# Designing a nanobody against a PqqD family protein

The target is a PqqD family protein from unclassified Theionarchaea.

Target sequence: MEHDYKPKKTDRLISREEDENLLIFDPDTGSIKVLNETAALIWNSIDEKNSVKDIVDIICRENPDEDRKTIEEDVLRFLRDLQEHSYIEE

Starting nanobody, numbered sequentially rather than by an antibody scheme: QVQLQESGGGLVQAGGSLRLSCAAAGRISSLLAIGWFRQAPGKEREFVGTMVLSNGITYYADSVKGRFIISRDNAKNTVYLQMNSLKPEDTAVYYCAAQRLIPGEVVEYDYWGQGTQVTVSS

Co-folded model of the target and the binder:
Amino acid sequence: MEHDYKPKKTDRLISREEDENLLIFDPDTGSIKVLNETAALIWNSIDEKNSVKDIVDIICRENPDEDRKTIEEDVLRFLRDLQEHSYIEE
Amino acid sequence: QVQLQESGGGLVQAGGSLRLSCAAAGRISSLLAIGWFRQAPGKEREFVGTMVLSNGITYYADSVKGRFIISRDNAKNTVYLQMNSLKPEDTAVYYCAAQRLIPGEVVEYDYWGQGTQVTVSS
């Protein structure tokens, strides 16, 4: 996944904040994904305008004590998982 | 592991009501949701509705929204599907299924009941 790639959320998905988590419901499959605080921030940063690099920058800004390389790896892993489950468009 | 058993299927006239039950046994605390699917002859299985077990939030397919209601009895580890205003197109085998809670992952519905037949006559 390239750093200049700009992910787009799949339109059918429904999200809802629930306490400390964000729930993503897929009405086609009935499946629910539970996102922790950091994953929710990544998800909320997906807007067709932010590139992968921009998303990494956002997460780094909110987590100044964390190593950038580690954050980059975690963001890329999360985005690939979303793509595999069609939560973001290719 | 989790075992699911549906009951309550049968024959009902159009406009009628029927309540299905899904009894769950085993490691229930590991589940995120228990939901309902249905499959008519010659068609693909489709999502009907689901309930998040921790807080009771429900989601429904558009085709049943407003007619079907999911509820639960925590004492019996049972989830119900109340089906109202039934139509012939609701005729199908109804399955309950459970989705495990694995934070940060999409987990498909891994546990399935055997199904219960619902037939709506015109």
């Amino acid at each position: 996944m390239e750093h200049d790639y700009k992910p787009k959320k799949t339109d059918r998905l429904i999200s809802r904040e629930e306490d400390e988590n964000l729930l993503i419901f897929d009405p086609d499959t009935g499946s629910i994904k539970v996102l922790n605080e950091t994953a929710a921030l990544i998800w909320n940063s997906i807007d067709e305008k932010n590139s992968v690099k921009d998303i990494v920058d956002i997460i780094c800004r909110e987590n100044p004590d964390e190593d950038r390389k580690t954050i980059e790896e975690d963001v890329l892993r999360f985005l690939r998982d979303l793509q595999e489950h069609s939560y973001i468009e290719e | 592991q989790v075992q699911l058993q549906e009951s309550g299927g049968g024959l009902v006239q159009a406009g009628g009501s029927l309540r299905l039950s899904c009894a769950a046994a085993g490691r229930i605390s590991s589940l995120l949701a228990i939901g309902w699917f249905r499959q008519a002859p010659g068609k693909e299985r489709e999502f009907v509705g689901t309930m998040v077990l921790s807080n009771g939030i429900t989601y429904y397919a558009d085709s049943v929204k407003g007619r079907f209601i999911i509820s639960r009895d925590n004492a019996k580890n049972t989830v119900y599907l109340q089906m109202n205003s039934l139509k012939p197109e609701d005729t199908a085998v109804y399955y309950c299924a459970a989705q495990r809670l694995i934070p940060g992952e999409v987990v498909e519905y891994d546990y399935w009941g055997q199904g219960t037949q619902v037939t709506v006559s015109s």

All structures and binding effects here are model predictions, and experiments might show something different.

## Binder position 32 and the surface around target Ile32

The Leu32Tyr + Tyr59Ile variant's predicted affinity for the target decreases. In the starting design, which is the running best, binder Leu32 in CDR1 rests against target Ile32 and Val34, while binder Tyr59 in CDR2 lies against target Phe25 and Ile32. The variant cannot be placed reliably on the target. Both replacements reshape side chains on one hydrophobic patch, so either could be responsible.

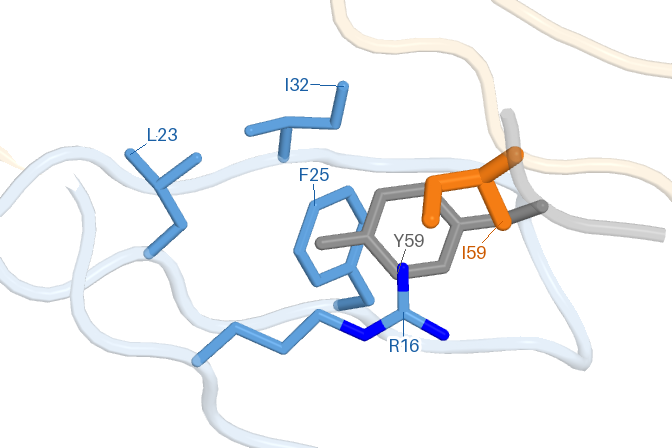
Tyr59Ile is shown near target Arg16, Leu23, Phe25 and Ile32, with the old side chain in gray, the new one in orange and target residues in blue. Here and below, any dashes link polar atoms that lie close in one sampled model; only those that persist from model to model count as bonds in the text.

In the Leu32Phe + Gln99Ile variant, the binder's modelled hold on the target is weaker. Phe32 keeps leucine's contacts and also reaches target Leu23. In CDR3, Ile99 still touches target Ile32 but cannot make glutamine's hydrogen bond to that residue's backbone, and binder Tyr59 loses contact with the same residue. The added hydrophobic contact apparently does not offset these losses.

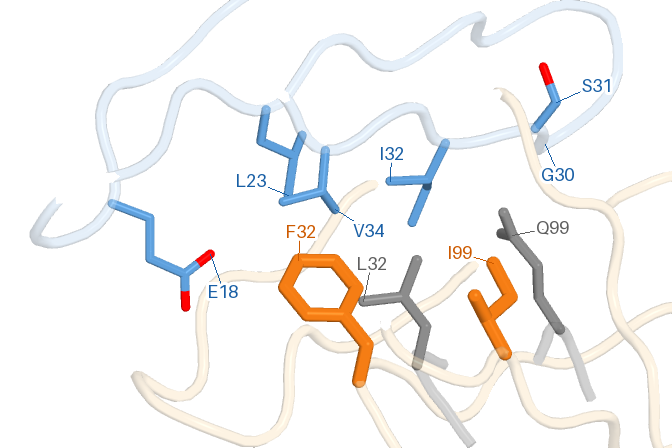
Leu32Phe + Gln99Ile is shown with nearby target residues, including Leu23, Ile32 and Val34.

The binder is changed by Leu32Pro, and what follows is a large predicted impairment of binding. No dependable bound structure emerges. Proline has less reach than leucine, lacks a backbone NH and restricts the loop, so it may both give up the packing against target Ile32 and Val34 and distort CDR1.

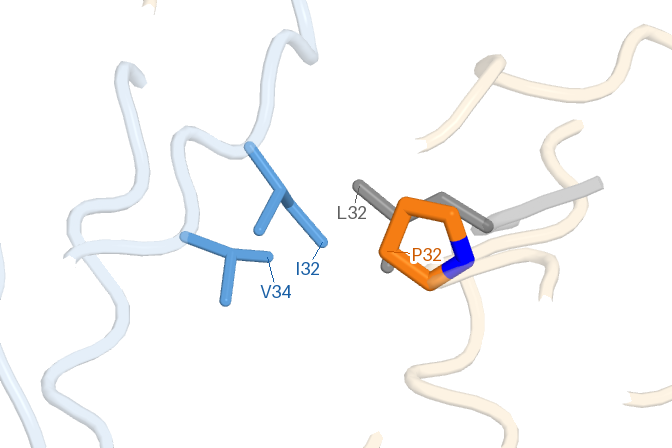
Leu32Pro is shown beside target Ile32 and Val34.

The takeaway for Leu32Ser is that predicted binding deteriorates. The binder's placement is again uncertain, so the new contacts are unknown. A small, polar serine is probably a poor substitute for leucine against the two branched hydrocarbon side chains on the target.

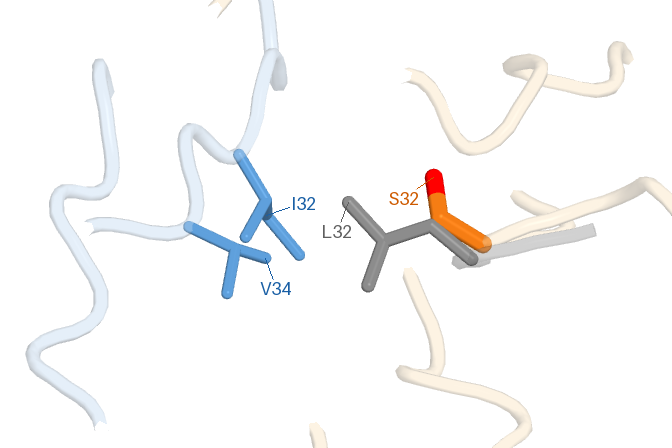
Leu32Ser is shown with target Ile32 and Val34.

As for Leu32Arg + Tyr59Phe, the binder is predicted to end up binding worse. Arginine puts a charge where leucine met a nonpolar surface, whereas phenylalanine keeps the ring that lay against target Phe25 and Ile32 and drops only the hydroxyl. Chemistry makes arginine the likelier cause, but this variant gives no reliable pose and does not separate the two replacements.

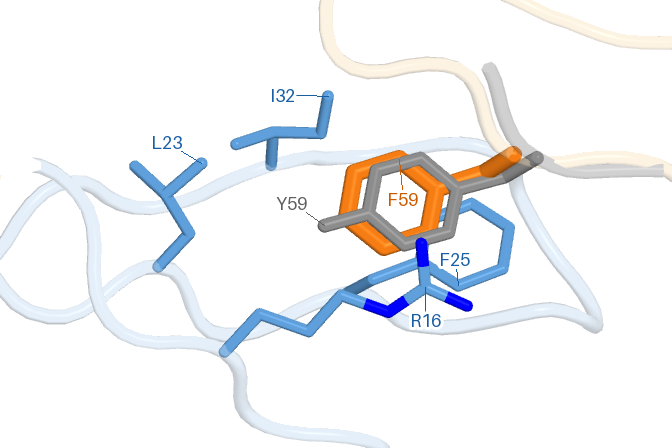
Tyr59Phe is shown near target Arg16, Leu23, Phe25 and Ile32.

When Leu32Arg + Tyr109Gly is introduced into the running best, computed binding declines sharply. Binder Tyr109 in CDR3 ordinarily lies against target Gly30 and hydrogen-bonds to its backbone. Glycine has no side chain for either job and makes the loop more flexible. That may compound the cost of a charge at binder position 32, though the modelled complex is too uncertain to confirm it.

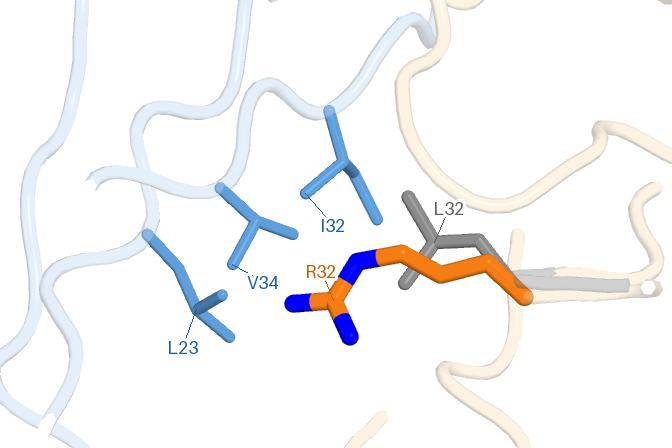
Leu32Arg is shown near target Leu23, Ile32 and Val34, with the variant laid onto the earlier design's pose.

The Leu32Asp variant's predicted affinity decreases. Aspartate makes no lasting contact with the target, and binder Gln99 stops packing against target Ile32. Elsewhere, binder Leu101 reaches target Ile32, the backbone of binder Glu105 hydrogen-bonds to target Lys33, and binder Glu108 bonds to target Ser31. These gains seem unable to make up for leucine's cover of the hydrophobic patch. The starting design remains the running best.

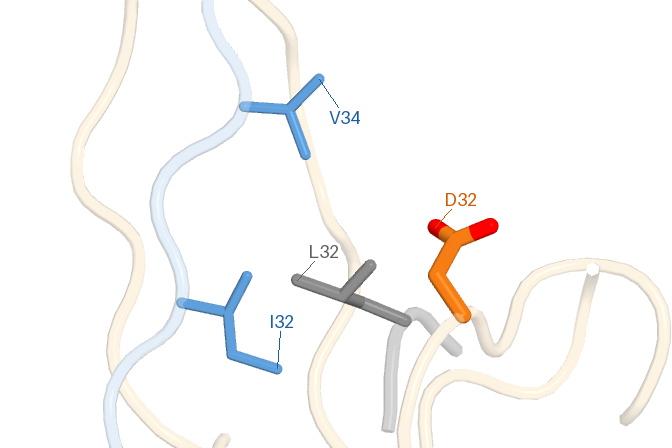
Leu32Asp is shown next to target Ile32 and Val34.

## CDR3 and CDR1 side chains

In the Val106Leu variant, the binder's predicted hold on the target is essentially unchanged. Leucine sits against target Lys33, His85 and Tyr87 as valine does, so its extra carbon finds no new partner. Binder Ile57 gains contact with target Glu18, while binder Gly104 loses its backbone hydrogen bond with target Val34. These shifts may roughly cancel, and Val106 is kept.

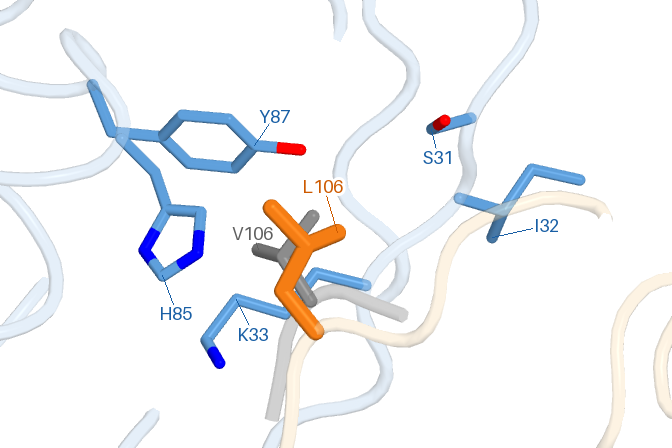
Val106Leu is shown among target residues including Lys33, His85 and Tyr87.

Changing the binder by Ile28Thr has no net effect on predicted binding. Neither side chain at this CDR1 position touches the target consistently, which probably explains why a smaller, more polar residue matters so little. The replacement is not carried forward.

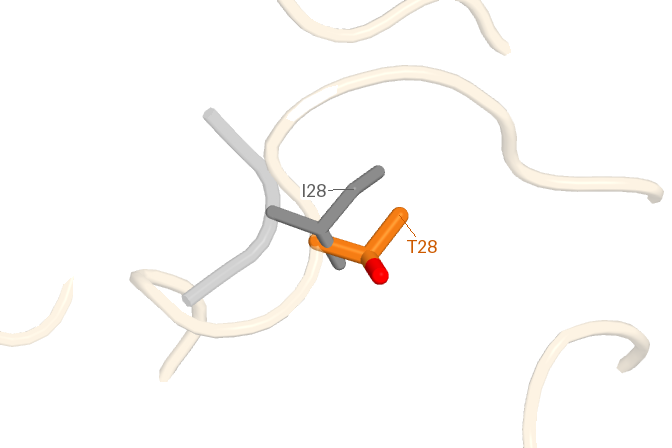
Ile28Thr is shown with no target residue close enough to be drawn.

For Ala33Leu + Gln99Pro, the takeaway is that modelled binding deteriorates. Binder Ala33 only grazes target Ile32, while binder Gln99 both packs against it and bonds to its backbone. The variant has no trustworthy pose. Leucine may crowd the site, and proline removes the side-chain amide while constraining CDR3, but their separate effects are unknown. Neither is kept.

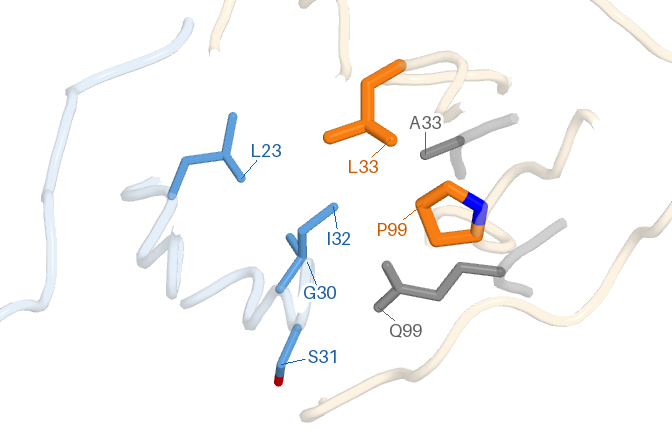
Ala33Leu + Gln99Pro is shown near target Leu23, Gly30, Ser31 and Ile32.

## Along the target from Ile32 to Asn36

As for Gly104Asn, the binder ends up binding better in the prediction. The backbone at this CDR3 position keeps its hydrogen bonds to target Lys33 and to the backbone of target Val34. Asparagine adds a side-chain bond to the backbone of target Asn36, in the loop just past the strand. The gain plausibly comes from extending an existing row of polar contacts without disturbing it. This variant becomes the running best.

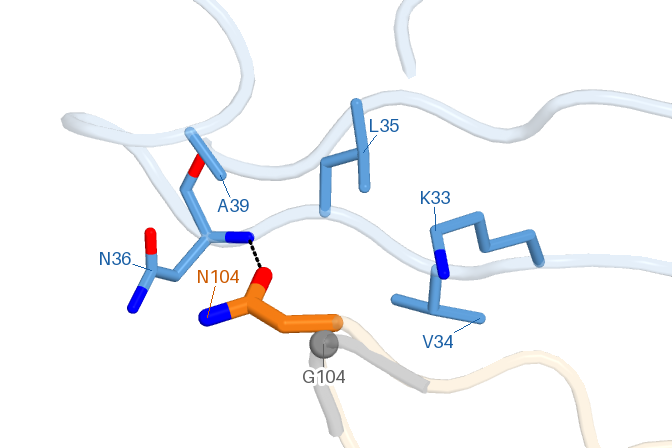
Gly104Asn is shown alongside target Lys33, Val34, Leu35, Asn36 and Ala39.

When Tyr59Phe is introduced into the running best, predicted binding holds steady. The ring still meets target Phe25 and Ile32 and now touches target Arg16 too, so the hydroxyl appears dispensable. This also points to arginine as the main liability in Leu32Arg + Tyr59Phe, although that variant lacks Asn104. The running best keeps Tyr59.

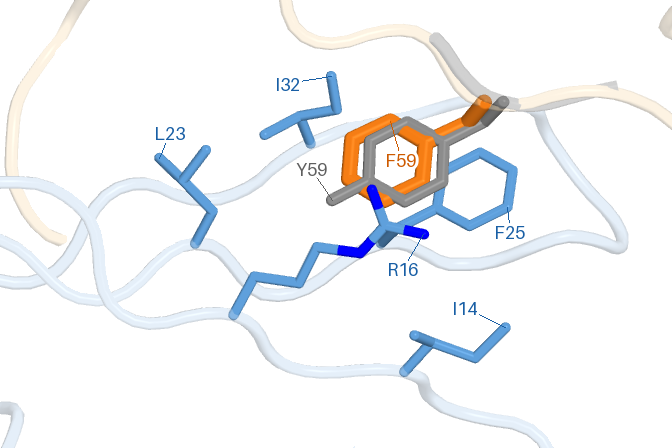
Tyr59Phe is shown with target Ile14, Arg16, Leu23, Phe25 and Ile32.

The Gln99Phe variant's computed affinity for the target decreases greatly. Phenylalanine still presses against target Ile32, and binder Val52 gains contact with target Leu23, but the hydrogen bond to the target's Ile32 backbone is gone. Isoleucine, proline and phenylalanine all lack glutamine's amide, and all appear in variants predicted to bind worse, which suggests that this bond matters. The ring's bulk may add to the cost. Gln99 stays.

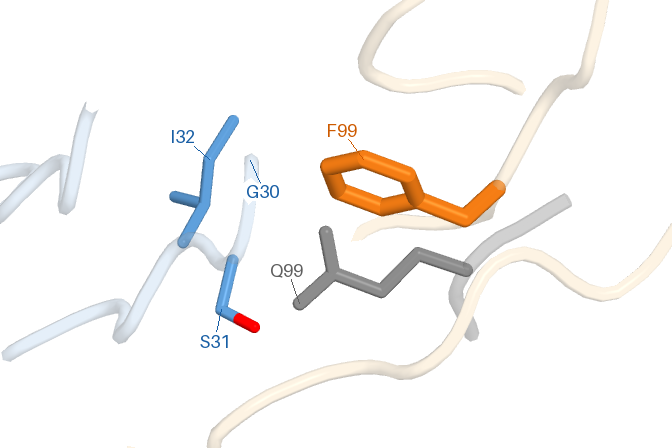
Gln99Phe is shown beside target Gly30, Ser31 and Ile32.

## CDR3 from position 102 to 109

In the Ile102Val + Pro103Tyr variant, the binder's modelled hold on the target is stronger. Binder Pro103 only brushes target Val34, whereas Tyr103 packs against it. Binder position 102 goes from having no consistent contact to lightly touching the same valine. The broad ring on a hydrophobic side chain is a plausible source of the gain, as is a change in loop shape, but neither replacement is tested alone. Both enter the running best.

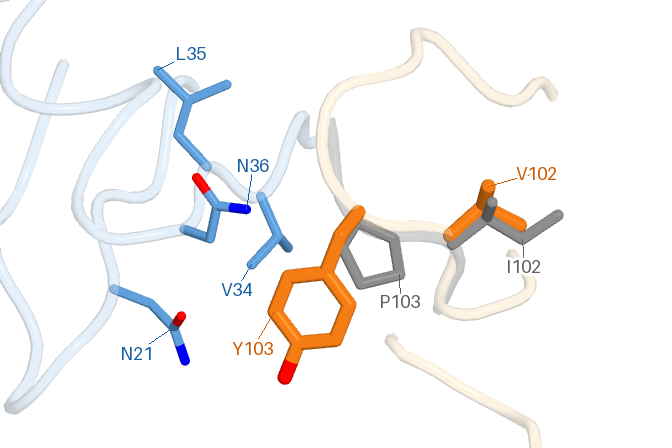
Ile102Val + Pro103Tyr is shown near target Asn21, Val34, Leu35 and Asn36.

The binder is changed by Val106Thr, and what follows is a predicted enhancement of binding. Valine offers only packing against target Lys33, His85 and Tyr87. Threonine, with nearly the same shape, keeps the His85 contact, gives up Tyr87 and hydrogen-bonds to target Lys33 and Asp81. Binder Asn104 also settles against target Ala39. Given that leucine brings no gain here, this partly charged site seems to reward a hydroxyl more than extra hydrocarbon. Thr106 is carried forward.

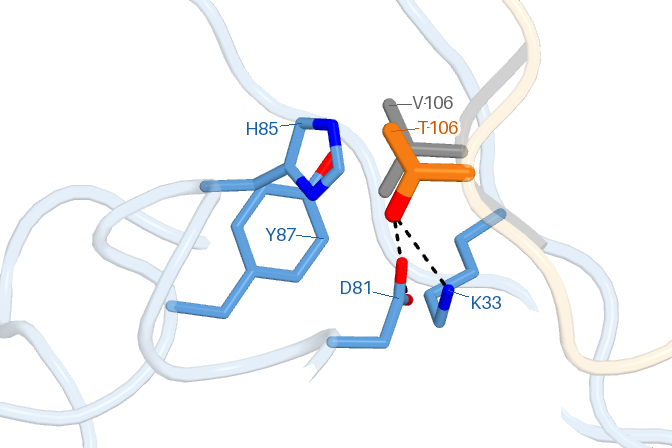
Val106Thr is shown among target Lys33, Asp81, His85 and Tyr87.

The takeaway for Tyr109Val is that predicted binding deteriorates severely. Valine makes no stable target contact, so both the packing against target Gly30 and the bond to its backbone disappear. Binder Thr106 also loses its bond to target Asp81, and binder Ile57 its contact with target Glu18. A target glycine leaves the backbone accessible to a long, flat side chain, and the large losses in both the Val109 and Gly109 variants suggest that tyrosine steadies the binder there. Tyr109 is retained.

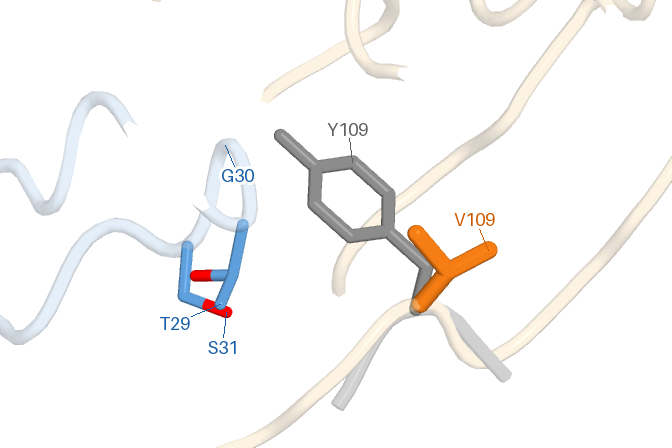
Tyr109Val is shown next to target Thr29, Gly30 and Ser31.

## The whole interface

The best design overall carries Ile102Val + Pro103Tyr + Gly104Asn + Val106Thr. It is predicted to bind far better than the starting nanobody, and its interface is modelled with confidence.

Final sequence: QVQLQESGGGLVQAGGSLRLSCAAAGRISSLLAIGWFRQAPGKEREFVGTMVLSNGITYYADSVKGRFIISRDNAKNTVYLQMNSLKPEDTAVYYCAAQRLVYNETVEYDYWGQGTQVTVSS

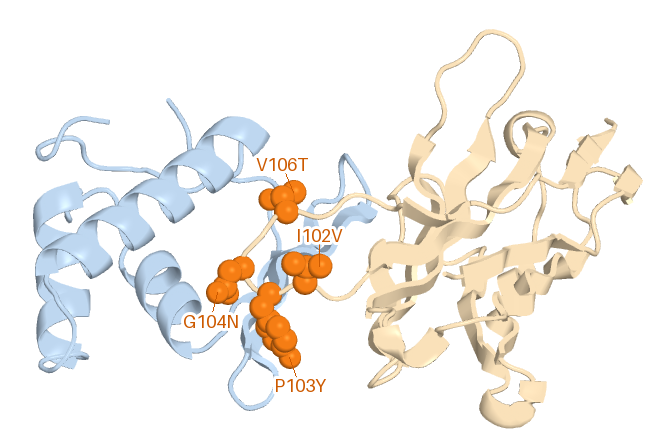
The final complex is shown with the target in pale blue, the binder in pale orange and the side chains of Ile102Val + Pro103Tyr + Gly104Asn + Val106Thr as orange spheres.

The predictions favor a binder that covers the hydrophobic face of the target's strands and hydrogen-bonds to their backbone. On the binder, that means leucine at position 32 against target Ile32 and Val34, glutamine at 99 for the target's Ile32 backbone, and tyrosine at 109 over target Gly30. Either tyrosine or phenylalanine serves at 59 against target Phe25 and Ile32. Binder Phe47, Ile57 and Leu101 supply further packing, although no variant tests them.

The predicted gains lie in CDR3. Binder position 104 favors asparagine, which in the final model bonds to both the backbone and side chain of target Asn36. Position 106 favors a compact side chain with a hydroxyl for target Lys33 and Asp81. Binder Tyr103, introduced together with Val102, adds cover over target Val34.

The predictions argue against proline, small polar or charged residues at binder position 32, nonpolar substitutes for Gln99, and short side chains in place of Tyr109. They favor adding contacts along CDR3 while preserving the existing bonds to the target's backbone.